Researcher: The target is the helicase ATP-binding domain of the papaya ringspot virus genome polyprotein.

Its sequence: EIAHSPEREFLVRGAVGSGKSTNLPFLLSKHGSVLLIEPTRPLCENVCKQLRGEPFHCNPTIRMRGLTAFGSTNITIMTSGFALHYYAHNIQQLRLFDFIIFDECHVIDSQAMAFYCLMEGNAIEKKILKVSATPPGREVEFSTQFPTKIVTE

The starting minibinder, 71 residues long: DEDRELAVRILIRAYRRYRKEYKRLRREAKRDPKAAEEARRVRRRMKGLAKVLKELMTPEEWEAFKREYLQ

Co-folded model of the target and the binder:
Amino acid sequence: EIAHSPEREFLVRGAVGSGKSTNLPFLLSKHGSVLLIEPTRPLCENVCKQLRGEPFHCNPTIRMRGLTAFGSTNITIMTSGFALHYYAHNIQQLRLFDFIIFDECHVIDSQAMAFYCLMEGNAIEKKILKVSATPPGREVEFSTQFPTKIVTE
Amino acid sequence: DEDRELAVRILIRAYRRYRKEYKRLRREAKRDPKAAEEARRVRRRMKGLAKVLKELMTPEEWEAFKREYLQ
Repeated sequence: EIAHSPEREFLVRGAVGSGKSTNLPFLLSKHGSVLLIEPTRPLCENVCKQLRGEPFHCNPTIRMRGLTAFGSTNITIMTSGFALHYYAHNIQQLRLFDFIIFDECHVIDSQAMAFYCLMEGNAIEKKILKVSATPPGREVEFSTQFPTKIVTE
Repeated sequence: DEDRELAVRILIRAYRRYRKEYKRLRREAKRDPKAAEEARRVRRRMKGLAKVLKELMTPEEWEAFKREYLQ
């Protein structure tokens, strides 16, 4: 549904423990290459481990400071800090991805916010998904220049 | 390099946008507690961008940024 929508930005809301950090990148990877941004290294490692296991059986790429492990699946997982600094020096490589997911977007993360600003200012033609846990509160910590479609699961 | 310089320009543009928004919200905050709360959020975004810009900028670029925006 999201893959075929005309909108470019989405806010995906769901309950804590709903599996959005794994189900969403897995499903979108069927439609294109996915960049998954996590605020911390433990979150990157946990999602990577879950995607490798049941029921996904994926082999994602994981990248963070001091670690790069390439995988065969078109899902790349990065910390927000790594993504910001890497793509600040390699802006052209962002075009490799069809979907960019900002996981835990309710968390105050200046690295993720700066990376989003970098993408927005560079006229990126990708679908951007912001994922937030419920309960209700601030689900998005940064503004956008594009219409945002809210998706509840 | 050229990519880094572009990234810095983009982020400075974003910083200016938030600064303009912050100034507007500060004026409205005198009459509206919701605007005061939003102003605090925008200021937090500005501080975050400045920290990131310091990490990406050359020392010369950072000193110029400080003189222009952080005095």

Where does it sit?

Modeller: Its first two helices lie against a helical patch of the target, with nonpolar L84, A88, I91, M113, A114, C117 and L118, polar H85, H89 and E120, and a loop from V140 to Q145 nearby. Every residue numbered above 71 is the target's, and every swap is in the binder. All structures and changes in binding here come from computation, not measurement.

Researcher: With the start as our reference, the best design so far, what does D3L/R17S do?

Modeller: Predicted affinity is far lower. On helix 1, D3 rests against target H89 and R17 forms a salt bridge with E120. Serine cannot keep that charge pairing, but the mutant has no reliable placement, and either swap could be responsible.

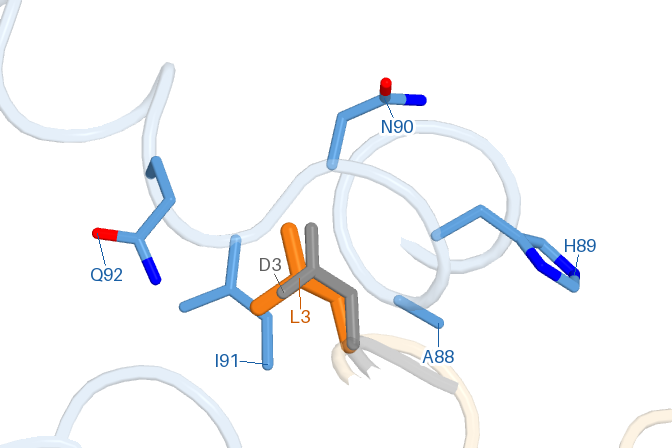
D3L laid onto the earlier pose near target H89 and I91, with the old side chain gray, the new one orange and target residues blue. These views use one predicted model apiece and draw its polar contacts as dashes; the text follows the consensus of the predictions, so the two can differ.

Researcher: How about L11I/V52G?

Modeller: It ranks worse. L11 presses against target A114, C117 and L118, while V52, on helix 2, covers L84 and A114. Their replacements only graze L84 and A114. New contacts elsewhere, including a hydrogen bond from E55 to Q111, apparently fail to offset the lost nonpolar packing.

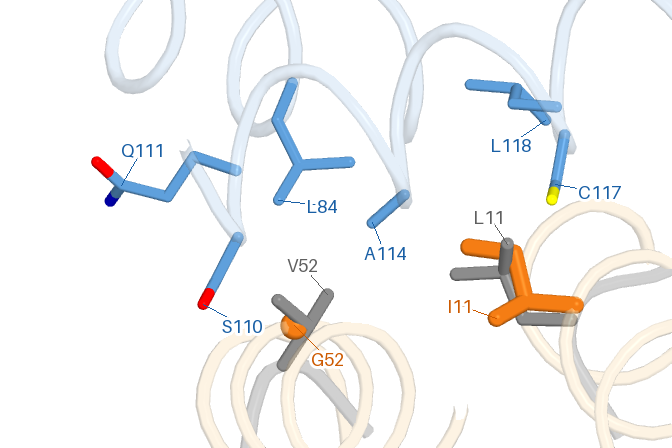
L11I/V52G beside target L84, A114, C117 and L118.

Researcher: And L49I alone?

Modeller: Computed binding goes down sharply. L49, on helix 2, lies against target M113 and A114, and the mutant cannot be placed with confidence. Isoleucine is just as greasy but branches closer to the backbone, a shape that seems to fit poorly among these particular neighbours.

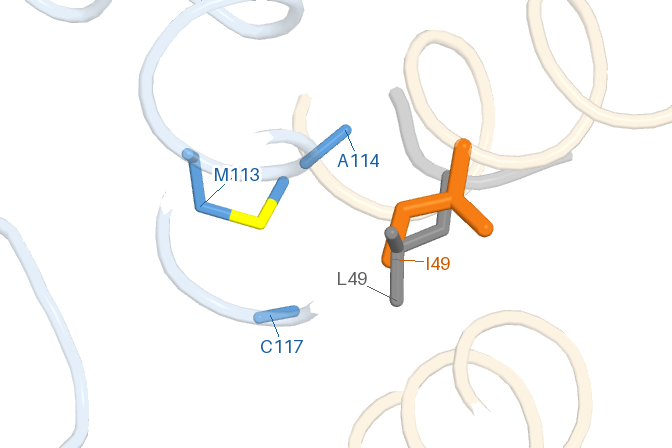
L49I beside target M113, A114 and C117.

Researcher: What happens with L11W/Y18L/R44W?

Modeller: It is predicted to destabilize the complex severely, leaving no dependable arrangement. L11 sits in the nonpolar patch, whereas Y18 only brushes M113, C117 and S143, and R44 skims I108 and E141. Tryptophan may be too bulky at 11, though its effect isn't isolated.

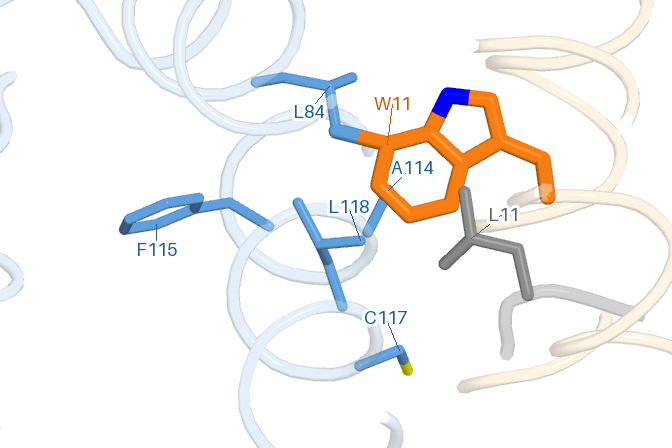
L11W among target L84, A114, F115, C117 and L118.

Researcher: And A7M/Y18F/R44W?

Modeller: That ranks far worse, and its position on the target is uncertain. Small A7 on helix 1 meets target A88, a close approach that methionine might obstruct. The peripheral swaps could also matter, as one removes a hydroxyl and the other a charge.

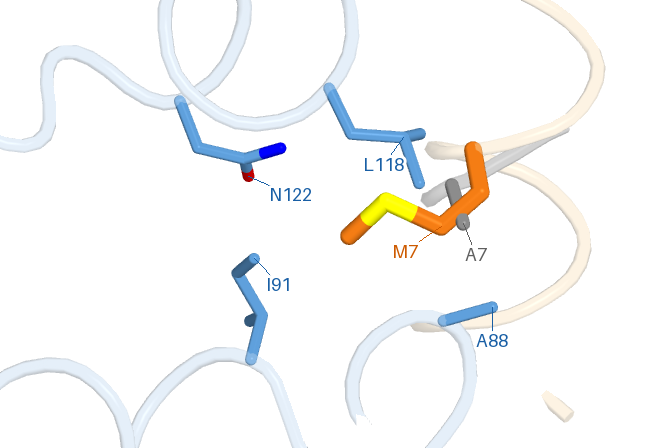
A7M near target A88, I91 and L118.

Researcher: What about L11I/R16G?

Modeller: Predicted affinity is lower. Where L11 fits against A114, C117 and L118, I11 just reaches A114. Binder L6 also loses I91, although V52 gains Q111. R16 has no lasting target contact, but glycine there could loosen helix 1.

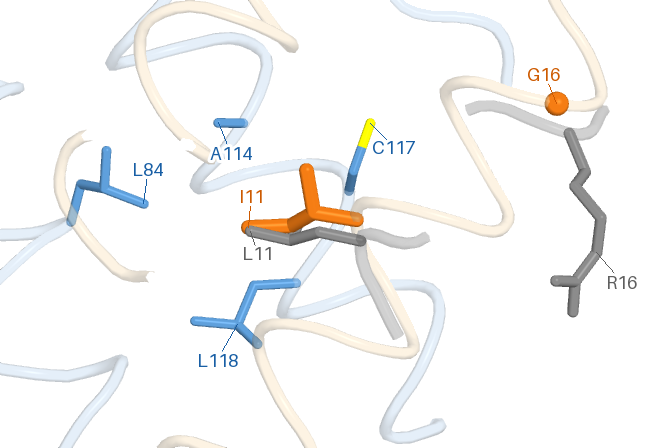
L11I/R16G with target L84, A114, C117 and L118.

Researcher: What does G48L do?

Modeller: Computed binding goes down. G48, on helix 2, hardly meets target S110 and M113, and leucine makes firm contact with M113. However, L6 loses I91, L11 loses L118, and R45 loses its hydrogen bond to the E141 backbone. The added bulk may shift how this binder sits.

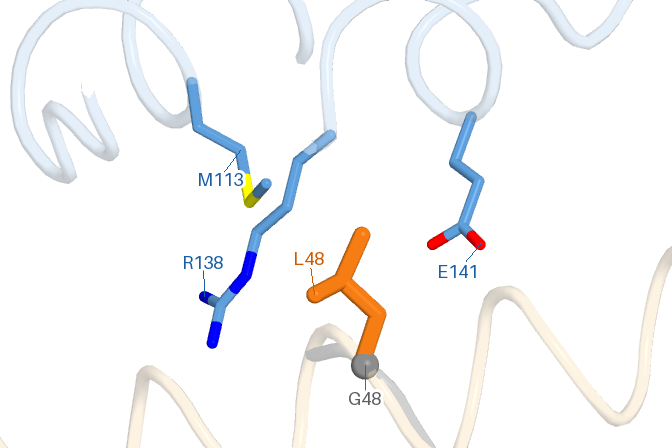
G48L near target M113, R138 and E141, with the old binder laid onto the new pose.

Researcher: How does I10E/R41Y fare?

Modeller: It ranks far worse, with no trustworthy placement. I10, on helix 1, lies against target L118 and G121, while R41 has no consistent partner. The likelier cause is glutamate at 10, since burying a charge against nonpolar surface is costly, but the swaps aren't separated.

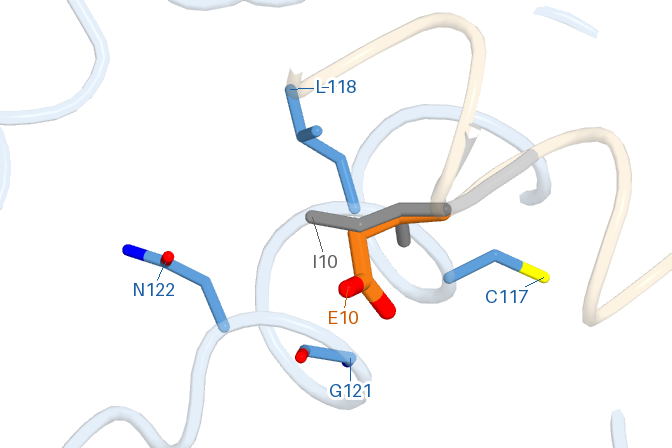
I10E laid onto the earlier pose near target L118 and G121.

Researcher: And R4V/A7M/E55Y?

Modeller: Predicted affinity is much lower. In the reference, R4 leans on H89 and shares a backbone hydrogen bond with A88, A7 touches A88, and E55 hydrogen-bonds to H85. All three swaps face one target helix, and without a credible structure for the complex, none can be singled out.

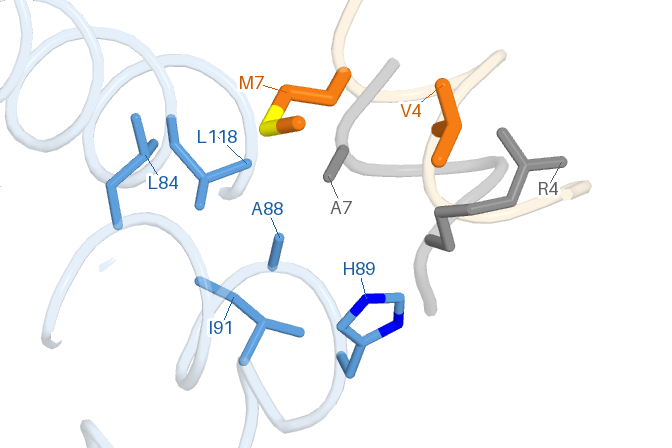
R4V/A7M near target A88, H89 and I91.

Researcher: What about V52G by itself?

Modeller: It is predicted to destabilize the complex greatly, and no clear binding mode emerges. Removing the valine that covers L84 and A114 probably leaves a gap that nothing in this design compensates for. Glycine may also make helix 2 more flexible.

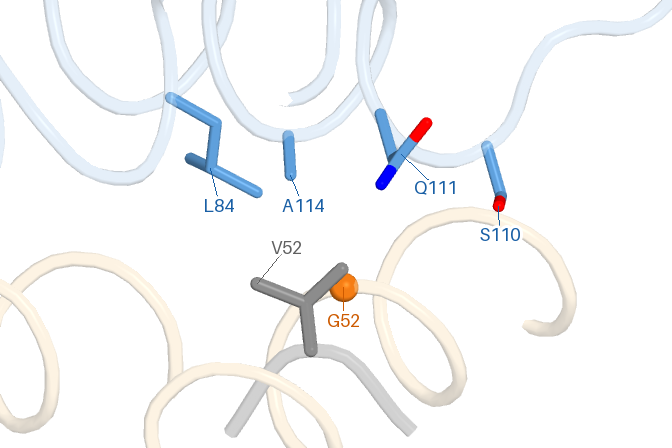
V52G beside target L84, S110, Q111 and A114.

Researcher: And R44Y/L49M?

Modeller: Computed binding is about unchanged, so the start remains the reference. Flexible M49 keeps M113 and A114 and adds C117, while Y44 gives up arginine's faint contacts. Elsewhere, Y18 gains M113 and V52 gains Q111, but L6 loses I91 and L11 loses C117. These changes may cancel.

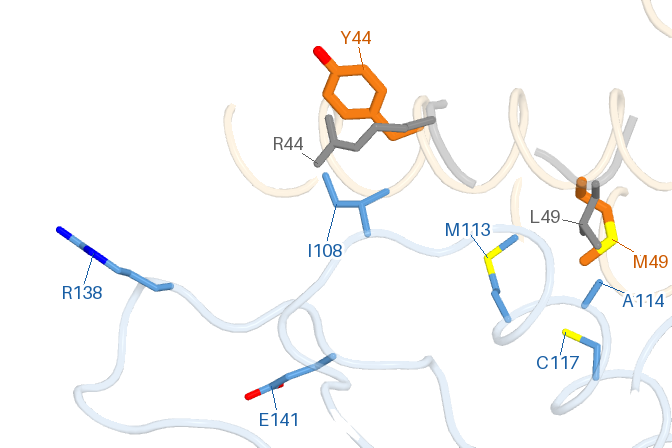
R44Y/L49M with target I108, M113, A114, C117 and E141.

Researcher: What comes of A14Q/G48L/V52G?

Modeller: Predicted affinity is higher, and this mutant becomes the reference. On helix 1, Q14 keeps alanine's contact with C117, reaches G121 and hydrogen-bonds to E120. L48 settles against I108, S110 and M113, while G52 makes only glancing contact. R13 gains a hydrogen bond to the G121 backbone, and R45 gains one to S143.

G48L and V52G each ranked worse alone. They lie a helical turn apart, so shrinking 52 may let the helix accommodate leucine at 48. That is an inference, and Q14 could account for the gain too.

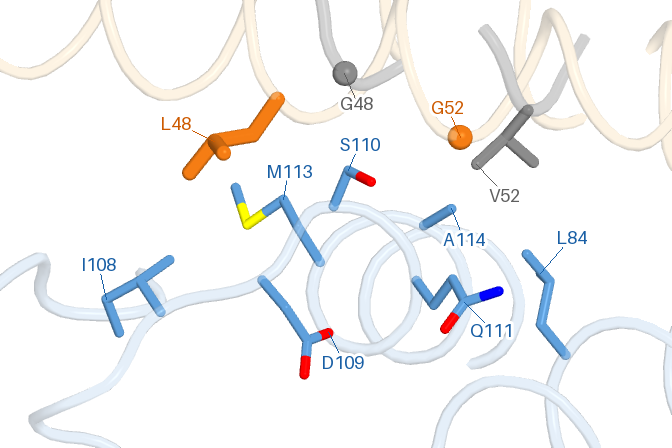
G48L/V52G beside target L84, I108, S110, M113 and A114.

Researcher: From that reference, what does R44M/L48V/L49M do?

Modeller: Computed binding goes down steeply, and the placement becomes unreliable. R44M removes a positive charge near target R138, which ought to ease repulsion. But valine may fall short of the surface L48 covers, and M49 replaces a leucine lying on A114 and C117. Their separate effects are unknown.

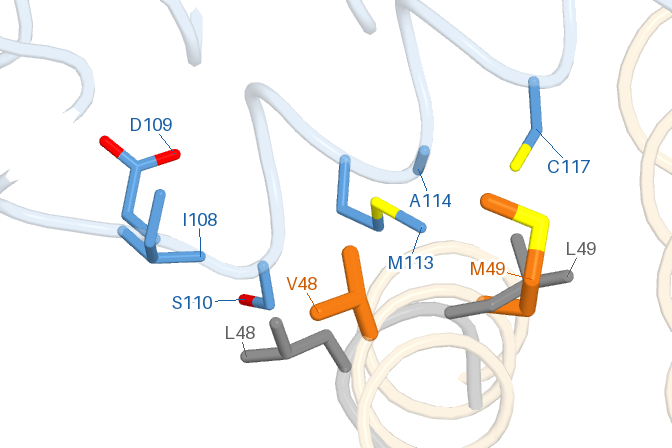
L48V/L49M laid onto the earlier pose near target I108, S110, M113 and C117.

Researcher: How about R4A/R26M/K51E?

Modeller: It ranks worse. R4 rests on target H89 and K51 on S110, and both contacts turn faint after the swaps. Q14 also loses its packing with C117. Position 26 has no steady partner either way. Lost packing or the removal of positive charge could each contribute.

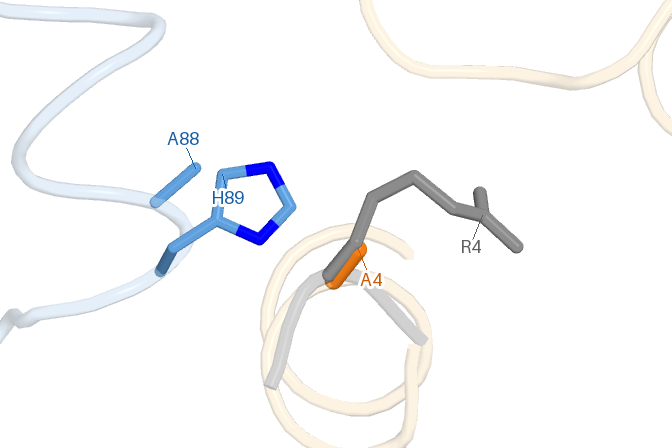
R4A beside target A88 and H89.

Researcher: And L48Y?

Modeller: Predicted affinity is far lower. Tyrosine still meets I108, S110 and M113, yet hydrogen bonds vanish between R13 and G121, R45 and S143, and E55 and H85, with only D1 to H89 gained. The larger ring probably nudges the binder out of alignment.

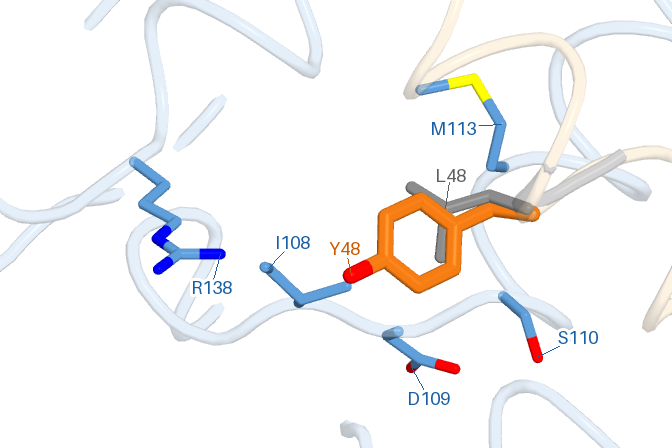
L48Y beside target I108, S110 and M113.

Researcher: What about D3N/L48V/L56N?

Modeller: It ranks far worse and has no convincing fit. D3 touches H89, and L56, on helix 2, covers L84, H85 and A88, a largely nonpolar spot that asparagine should suit poorly. Valine again shortens 48, so there are several plausible causes.

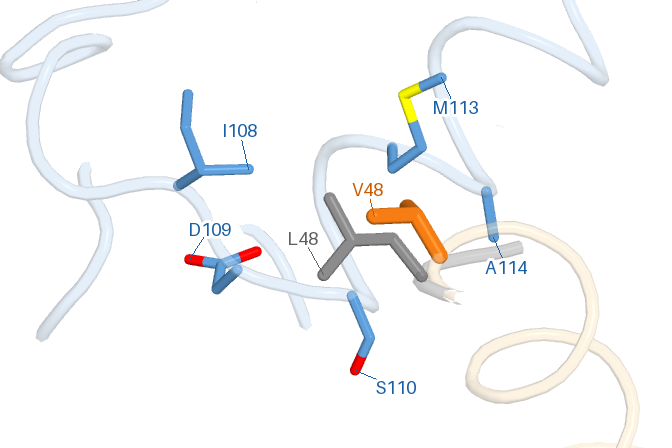
L48V laid onto the earlier pose near target I108, S110 and M113.

Researcher: What does L11I/L49I do?

Modeller: It is predicted to stabilize the complex and becomes the reference. I11 retains leucine's contacts with C117 and L118, while I49 keeps C117 and trades A114 for M113. A7 gains I91 and D1 hydrogen-bonds to H89, although Q14 now touches E120 without a hydrogen bond.

Both swaps appeared in mutants that ranked below the start. Perhaps the changes at 14, 48 and 52 seat the helices in a way that suits isoleucine, or the two isoleucines suit each other.

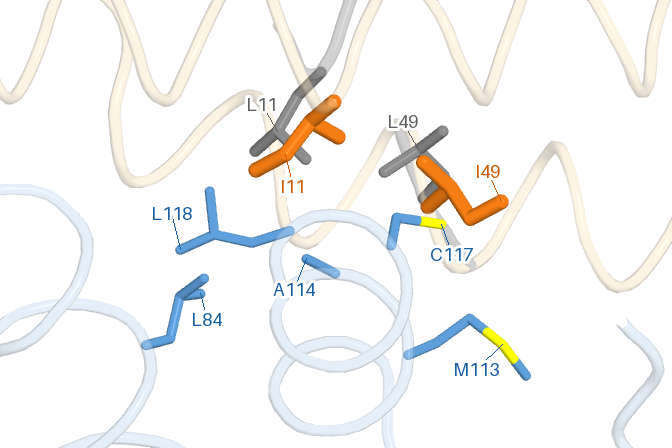
L11I/L49I with target M113, A114, C117 and L118.

Researcher: And E2A/R4A/Y18D?

Modeller: It ranks about level, so the reference stays. Position 2 has no regular target contact, and A4 keeps the backbone hydrogen bond to A88 while losing H89. D18 drops tyrosine's hydrogen bond to E120, and Q14 and R45 lose contacts too, whereas I11 gains A114. The contacts don't explain why this costs so little.

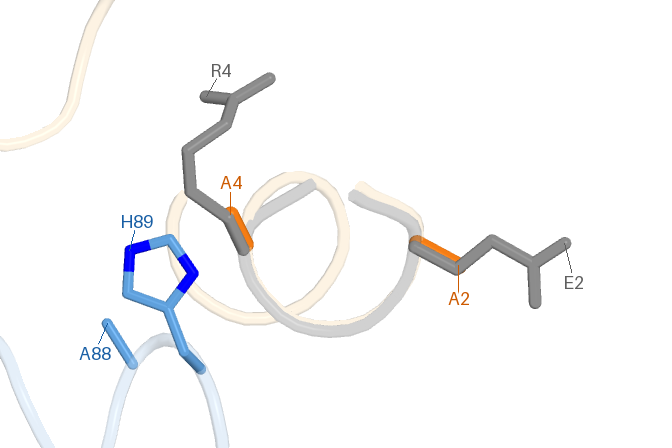
E2A/R4A with target A88 and H89.

Researcher: What happens with R45Y?

Modeller: Computed binding goes up, making this the reference. On helix 2, R45 lies against M113 and S143 and hydrogen-bonds to the latter. Tyrosine keeps M113 and meets F142, both natural partners for an aromatic ring. Y18 gains M113 and moves its hydrogen bond from E120 to the F142 backbone, while Q14 bonds to Q145. A7 loses I91, but closer engagement with the target's loop seems to outweigh that.

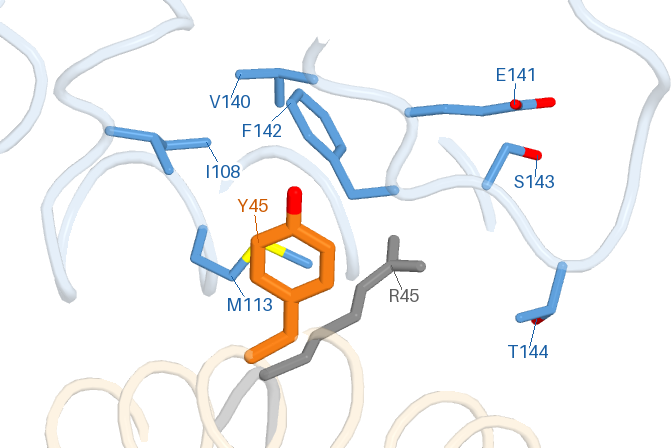
R45Y near target M113, F142 and S143.

Researcher: Which design is best overall?

Modeller: The one carrying L11I/A14Q/R45Y/G48L/L49I/V52G. It ranks far better than the start, and its interface is predicted with confidence.

Its sequence: DEDRELAVRIIIRQYRRYRKEYKRLRREAKRDPKAAEEARRVRRYMKLIAKGLKELMTPEEWEAFKREYLQ

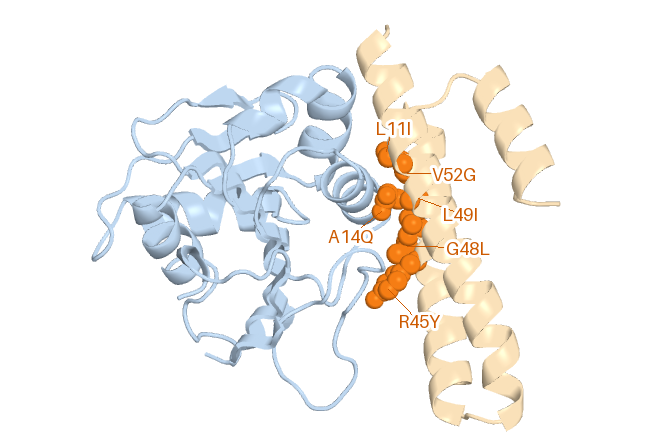
The whole final complex, with the target pale blue, the binder pale orange and side chains that differ from the start as orange spheres.

Researcher: So what does this target want from a binder?

Modeller: The predictions favor a closely fitted nonpolar core: small A7 against target A88, aliphatic I10, I11 and I49 over M113, C117 and L118, and leucines at 6 and 56 on I91 and around L84. They favor tyrosine at 45 beside F142, and leucine at 48 when accompanied by G52 and Q14. Around that core, polar side chains supply modelled hydrogen bonds: D1 to H89, R13 to G121, E55 to H85 and Q111, and Q14, R17, Y18 and R41 to the loop from E141 to Q145.

They disfavor tyrosine at 48, and G48L, V52G or L49I made alone in the starting design. Less certainly, since other swaps came along, they argue against valine at 48, extra bulk at 7 or 11, and charged or polar side chains at 10 or 56. Core positions are best chosen together, because a swap's predicted effect can depend on its neighbours.